User: A proline set in a helix stands out at this site on damage-inducible protein DinB from Gammaproteobacteria. How does the starting nanobody meet it?

Target: MLAALFEFKAKSNREILSDLAKSGLDASHPDGLTAIRTMNHTHVVDQIFRAHLTGTTHRYAAANTPETPALADLATHISELDAWYIEYAASLTAAQLQEQIVFTFTDGKPGRMSREEMLLHVITHGAYHRGAVGLILFRQGTTPPAETFTRYLHEAEPARRQ

Starting nanobody: QVQLQESGGGLVQAGGSLRLSCAASGSISSDDIMGWYRQAPGKQRELVAVIVNKQTAYADSVKGRFTISRDNAKNTVYLQMDSLRPEDTAVYYCNALKLDYILLQYWGQGTQVTVSS

Here is the predicted structure of the unmutated complex.
């Protein structure tokens, strides 16, 4: 289930970033700046959670960066991290999914979550913010990508739907 | 919790200038996107300008005429409006967008700008 959710997340990220690129909105436009920074925020959070999940360190003092990346660079980095999450989620045993991880949020507060809970946060958090970017695209006259996990599963796993 | 209070609206002749202020209280950082929206009678609210850190962006209709800026010491965002036109007449709203784990948006009450021909 988690691997399929991360495959869907990766597909959804590719689609919305592609539509944002095609829209012509860039960081010189207020909606472009907002959309790019919203997607960058999700990328920063995903990197933070990768560090927590792997017991490594990260360098973020906040849940975004001072500079706004170029959209093409951001899209490449998101794609690479999405691929890592797909492989990571597919590699975990049931015991590893239930393992509690202690970490520190960027505001200094303590956190404690299972790997499964952290992975579900990464998925749900990304979907929330893609919704906000989709609304920006819609207001600019672009139909945003559909994010329907049910349709994705029926197309990706047709044998399981019979 | 964030509160936003606009000021500086009023009546001005075409070609004139106004400076809007938005005083923020509560937890606002330079990484939050601050901005100005406007809504003319019978029209939808439109995004005018945003600032995040020192980076700014403007709607095409106001580029070269409006300047957004931020004073971090006063926790205040400004919109300098020059070369005003009657079509700039609207209620101007300050907005803060916090890009934390939850997308949070805060709005001011609005300030009226009226540009007479």
């Amino acid at each position: 289930m988690l691997a399929a959710l991360f495959e869907f997340k990766a597909k959804s990220n590719r689609e919305i970033l592609s539509d944002l690129a095609k829209s012509g909105l860039d960081a010189s436009h207020p909606d472009g700046l907002t959309a790019i920074r919203t997607m960058n925020h999700t990328h920063v959070v995903d990197q933070i959670f990768r560090a927590h999940l792997t017991g490594t360190t990260h360098r973020y003092a906040a849940a975004n960066t001072p500079e706004t990346p170029a959209l093409a660079d951001l899209a490449t980095h998101i794609s690479e991290l999405d691929a890592w999450y797909i492989e990571y989620a597919a590699s975990l045993t049931a015991a590893q999914l239930q393992e509690q991880i202690v970490f520190t949020f960027t505001d200094g507060k303590p956190g404690r979550m299972s790997r499964e809970e952290m992975l579900l946060h990464v998925i749900t958090h990304g979907a929330y913010h893609r919704g906000a970017v989709g609304l920006i695209l819609f207001r600019q006259g672009t139909t945003p990508p559909a994010e329907t996990f049910t349709r994705y599963l029926h197309e990706a796993e047709p044998a399981r739907r019979q | 919790q964030v509160q936003l209070q606009e000021s500086g609206g009023g009546l001005v002749q075409a070609g004139g200038s106004l400076r809007l202020s938005c005083a923020a209280s509560g937890s606002i950082s330079s990484d939050d996107i601050m901005g100005w929206y406007r809504q003319a009678p019978g029209k939808q609210r439109e995004l005018v300008a945003v600032i995040v850190n020192k980076q700014t962006a403007y709607a095409d209709s106001v580029k070269g005429r409006f300047t957004i800026s931020r004073d971090n010491a006063k926790n205040t965002v400004y919109l300098q409006m020059d070369s005003l036109r009657p079509e700039d007449t609207a209620v101007y709203y300050c907005n803060a967008l916090k890009l934390d784990y939850i997308l949070l948006q805060y709005w001011g009450q609005g300030t009226q700008v009226t540009v007479s021909s």

Advisor: The structures here are modeled, and every verdict on binding is a prediction drawn from them, not a measurement. Numbering is sequential along each chain, with no antibody scheme.

That proline, target Pro30, lies against the binder's framework Leu47 and its CDR2 residues Val50 and Ala57. CDR2 also reaches target Leu33, Arg37 and Pro66, while CDR1 Ile33 rests on target Thr34 and Arg37. CDR3 makes backbone hydrogen bonds to target His41 and Tyr128.

User: What do Y101W and L103I do in CDR3?

Advisor: Predicted affinity is about unchanged, so the start remains the working design. Tryptophan, like tyrosine, only grazes the target, and Ile103 repeats leucine's contacts with target Tyr128 and His129.

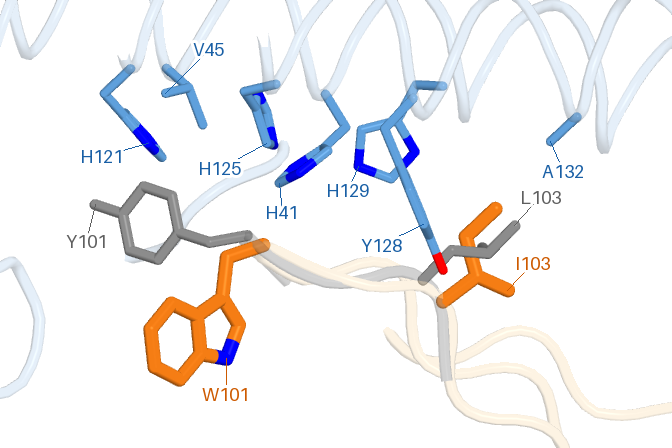
Y101W and L103I near target His41, Tyr128 and His129, with old side chains gray, new ones orange and target residues blue. Each close-up shows one of several predicted models, with close polar atoms joined by dashes; a bond that most other predictions lack is treated as absent in the text.

User: And V50G in CDR2?

Advisor: This variant ranks lower. Valine packs against target Pro30, which glycine hardly reaches, and three CDR3 backbone hydrogen bonds disappear. The nonpolar side chain probably helps seat the binder on the proline ring.

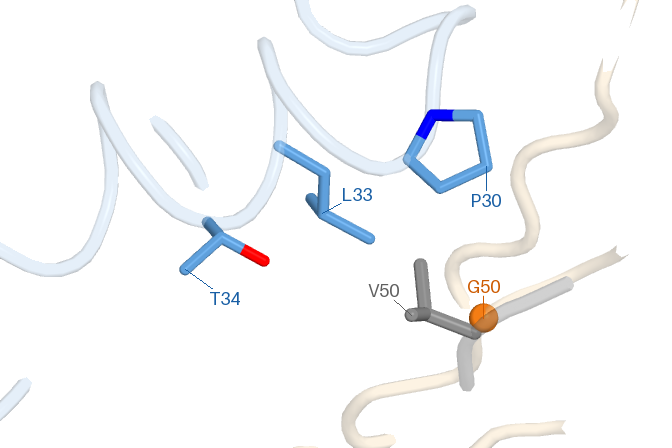
V50G beside target Pro30, Leu33 and Thr34.

User: What about I102G in CDR3?

Advisor: Predicted affinity rises, and this becomes the working design. Neither residue touches the target much, but the loop's contacts shift. The backbone bond to target Tyr128 passes from binder Leu103 to Tyr101, Leu103 reaches target Ile136, and both bonds to target His41 go. Glycine's flexibility may let the loop settle differently.

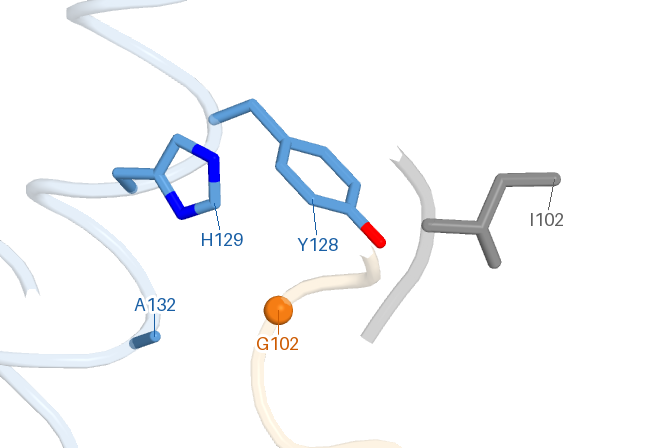
I102G near target Tyr128, His129 and Ala132, with the old binder laid onto the new pose.

User: How does Y101W fare with G102S?

Advisor: The pair is expected to reduce affinity. Trp101 nestles against target Val45, Phe49, Phe105 and His121 but loses tyrosine's backbone bond to target Tyr128, which Ser102 only brushes. Added hydrophobic contact is not enough here, though neither substitution can be blamed alone.

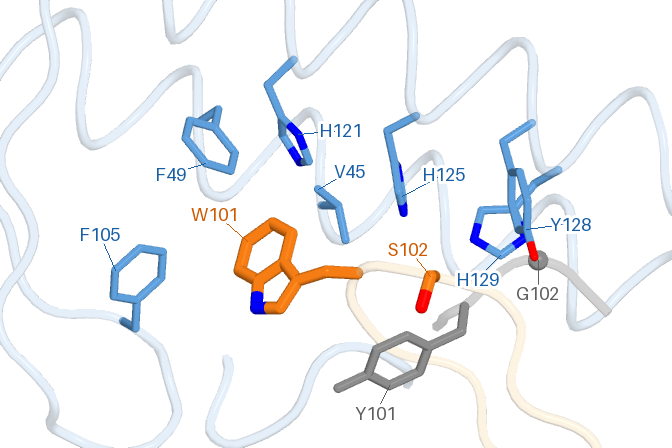
Y101W and G102S near target Val45, Phe49, Phe105 and Tyr128, with the old binder overlaid on the new pose.

User: What happens with V52L in CDR2?

Advisor: Predicted affinity falls. Valine contacts both Leu33 and Arg37 on the target helix, whereas leucine keeps only Arg37. The shorter, beta-branched shape seems to fit better.

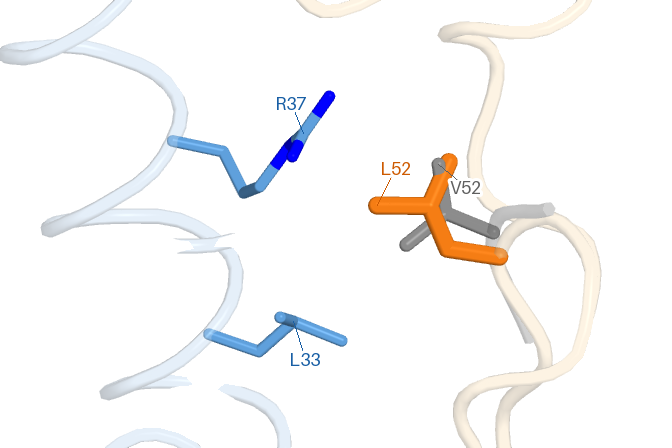
V52L beside target Leu33 and Arg37.

User: And Y58R, further along CDR2?

Advisor: It ranks about the same, and Tyr58 stays. Both residues merely skim target Ser28 and Pro30, which may be why the added charge matters little.

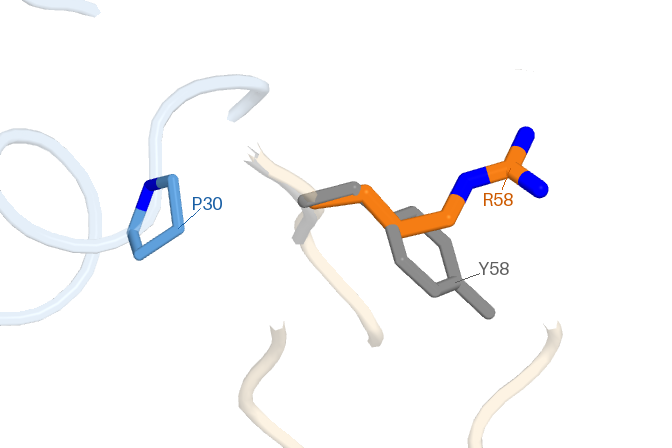
Y58R near target Pro30.

User: What about G102P with L103I?

Advisor: Predicted affinity holds about level, so neither is kept. Pro102 has little target contact, like glycine. Position 103 trades target Ala132 and Ile136 for Tyr128 and His129, and takes over the backbone bond to Tyr128 from binder Tyr101. Gains and losses may cancel.

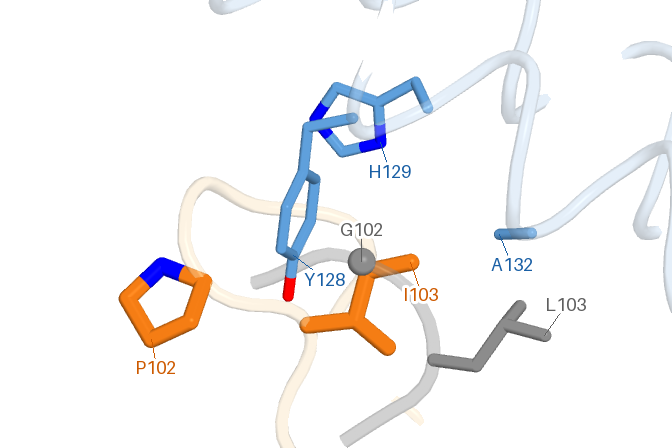
G102P and L103I near target Tyr128, His129 and Ala132, with the old binder overlaid on the new pose.

User: What does A59L do in CDR2?

Advisor: It is expected to enhance affinity and joins the working design. Alanine lightly touches target Pro30, and leucine brushes His29 as well. A larger nonpolar group may cover this edge better, but such faint contacts do not fully explain the gain.

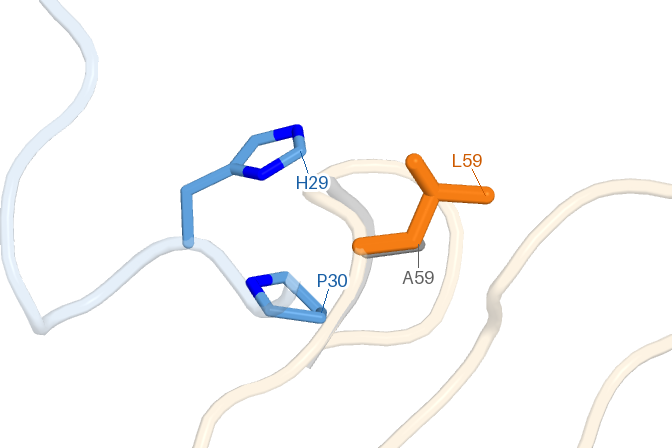
A59L beside target His29 and Pro30.

User: And L99T in CDR3?

Advisor: This variant is expected to be a weaker binder. In the working design, Leu99 lies against target Arg37 and Thr38, while threonine makes only glancing contacts. It is probably too short and polar to fill that space.

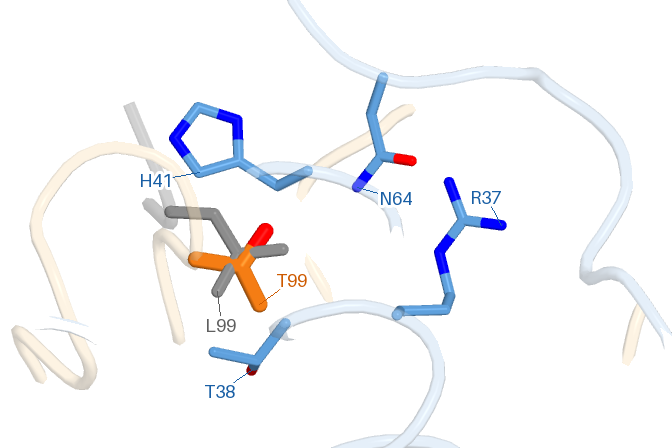
L99T among target Arg37, Thr38, His41 and Asn64.

User: How does L59I compare?

Advisor: The ranking hardly moves, and Leu59 stays. Isoleucine sits more firmly on target Pro30, but either branched hydrophobic residue appears to serve.

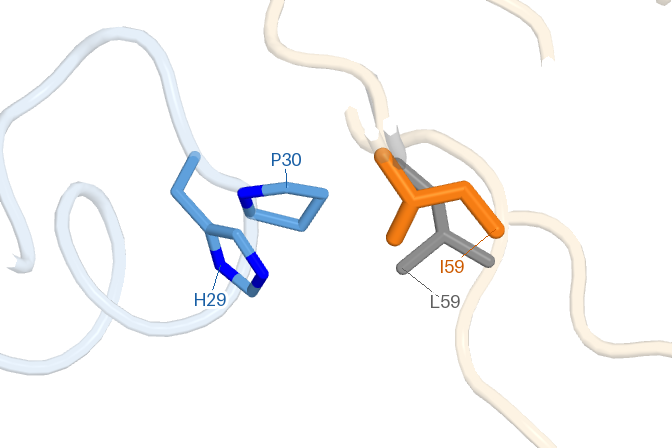
L59I next to target His29 and Pro30.

User: What about V52W?

Advisor: Predicted affinity is far lower. Tryptophan keeps target Arg37 but exchanges Leu33 for Pro66, and binder Asn53 loses both its packing there and its hydrogen bond to that proline's backbone. The bulky ring seems to displace its neighbor.

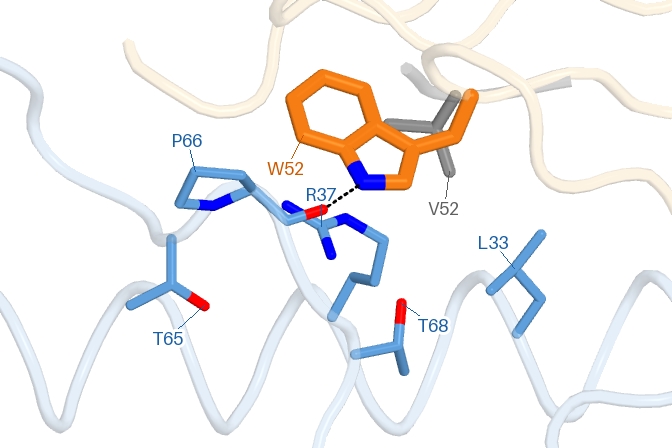
V52W among target Leu33, Arg37 and Pro66.

User: And V50F?

Advisor: It ranks far lower. Val50 sits against target Pro30 and Leu33 in the working design. With phenylalanine the binder cannot be placed reliably, so crowding is a plausible cause but only an inference.

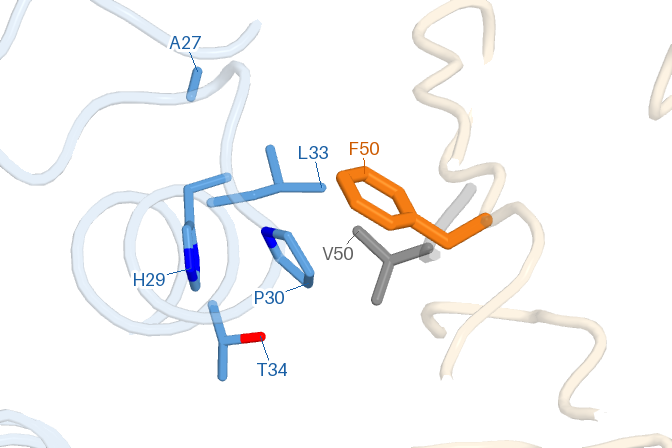
V50F near target Pro30, Leu33 and Thr34.

User: What do V50L, L59D and L103Q do together?

Advisor: Predicted affinity falls. Leu50 keeps target Pro30 but loses Leu33, Asp59 puts a charge near the same proline, and Gln103 loosens leucine's contact with target Ala132. Binder Gln55 also switches its hydrogen bond from target Thr68 to the Ala27 backbone. Poorer nonpolar fit is a likely cause, but the three effects cannot be separated.

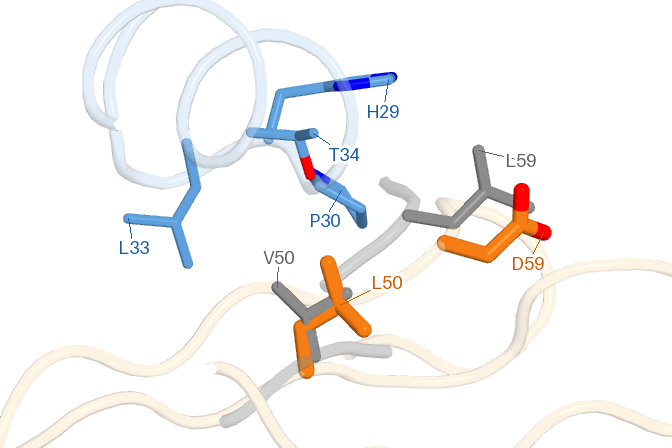
V50L and L59D near target His29, Pro30 and Leu33.

User: How about L99I?

Advisor: Predicted affinity is much the same, so Leu99 remains. Isoleucine preserves the packing against target Arg37 and Thr38 and adds His41. Since it is beta-branched like threonine, L99T probably suffers from size or polarity rather than branching.

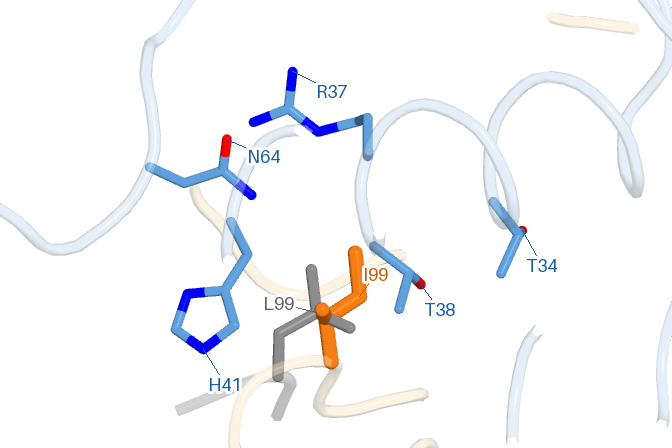
L99I among target Arg37, Thr38 and His41.

User: What follows from D100T with Y101N in CDR3?

Advisor: The variant ranks higher and becomes the working design. Thr100 touches target His41 less than aspartate does, and neither residue at 101 has a stable contact here. Elsewhere, binder Leu99 regains its backbone bond to His41, and binder Leu47 meets target Asp31. The benefit may be indirect, and it belongs to the pair.

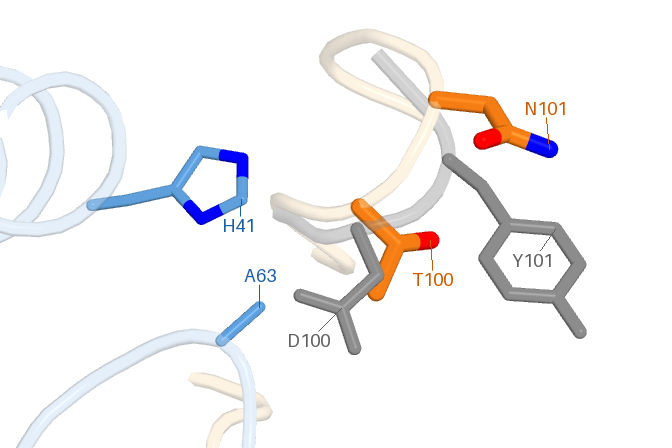
D100T and Y101N near target His41 and Ala63.

User: And N53H in CDR2, with K98R and L103I in CDR3?

Advisor: This is expected to be a stronger binder, and all three carry forward. His53 stays against target Pro66 without asparagine's hydrogen bond, and Arg98, like lysine, finds no lasting partner. Position 103 moves from target Ala132 to Tyr128 and His129, with a backbone bond to Tyr128.

Binder Asp31 gains a salt bridge to target Arg37, and the Thr100 backbone bonds to target His41 and His125, while binder Leu99 loses its Arg37 packing and His41 bond. The new polar contacts may drive the gain, but no single substitution can claim it.

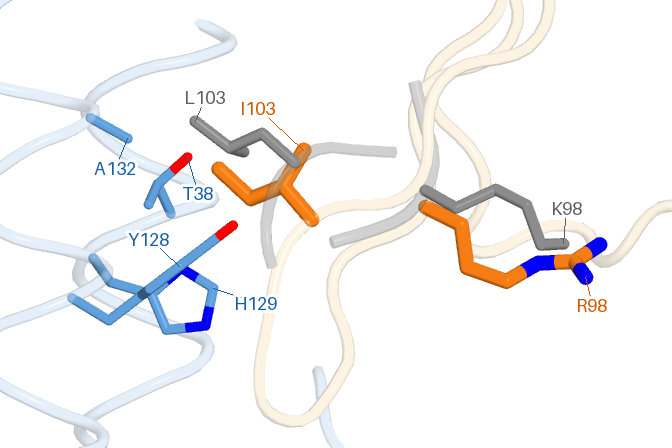
K98R and L103I near target Thr38, Tyr128 and His129.

User: What about I33Q in CDR1, together with A57N and L99T?

Advisor: Predicted affinity falls sharply. In the working design, Ile33 meets target Thr34, Ala57 fits against target Ser28, His29, Pro30 and Leu33, and Leu99 meets target Thr38 and His41. The variant has no trustworthy modeled arrangement, so its contacts are unknown. Making three nonpolar contact residues polar plausibly removes too much packing.

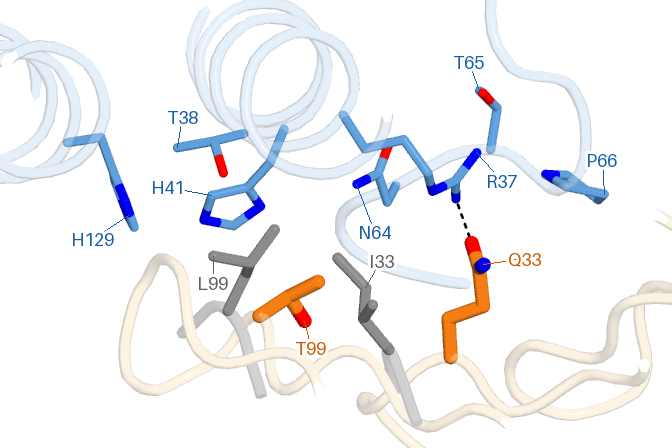
I33Q and L99T near target Arg37, Thr38 and His41.

User: And G102K?

Advisor: Predicted affinity is lower, so Gly102 stays. Lysine leans on target Tyr128, which glycine only skims, but binder Asp31 loses its salt bridge and binder Asn101 its contact with target His121. The long side chain may shift the binder at a cost elsewhere.

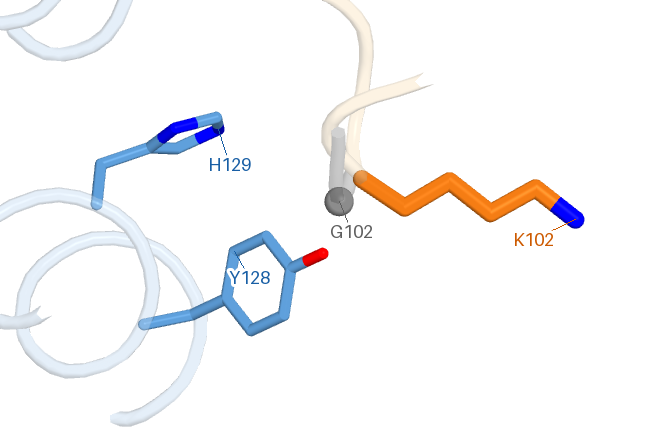
G102K beside target Tyr128 and His129.

User: Which design ranks highest overall?

Advisor: The one carrying N53H, K98R, L103I, D100T, Y101N, A59L and I102G. It ranks far higher than the start, and its interface is predicted with confidence.

Final nanobody: QVQLQESGGGLVQAGGSLRLSCAASGSISSDDIMGWYRQAPGKQRELVAVIVHKQTAYLDSVKGRFTISRDNAKNTVYLQMDSLRPEDTAVYYCNALRLTNGILQYWGQGTQVTVSS

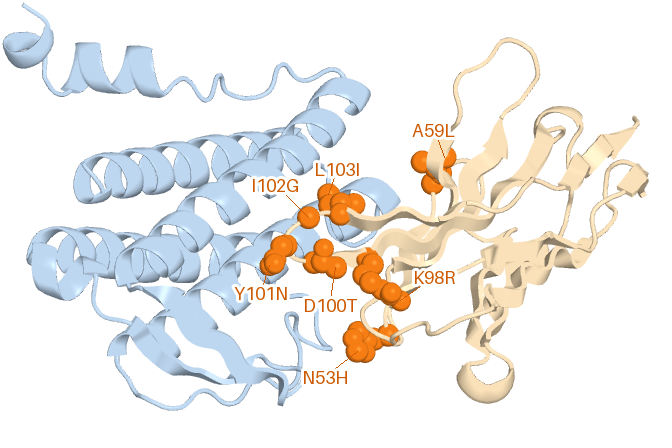
The whole final complex, with the target pale blue, the binder pale orange and side chains that differ from the start as orange spheres.

User: What does this target want from a binder?

Advisor: The predictions favor a compact nonpolar surface over target Pro30, Leu33 and Thr34, built from binder Ile33, Leu47, Val50, Val52 and Ala57, with leucine or isoleucine at 59. Valine outranks every alternative tried at 50 and 52. Around this patch, the final model pairs binder Asp31 with target Arg37, His53 with target Pro66, Gln55 with target Thr68, and the Tyr58 backbone with target Ser28.

In CDR3, they favor leucine or isoleucine at 99 and glycine at 102. Thr100, Asn101 and Ile103 are supported only in combinations, with the backbone at 100 and 103 bonding to target His41, His125, His129 and Tyr128.

They argue against large aromatics at 50 or 52, glycine at 50, lysine at 102, and polar replacements for the nonpolar packing residues. A new contact at one position needs to be weighed against those lost across the rest of the interface.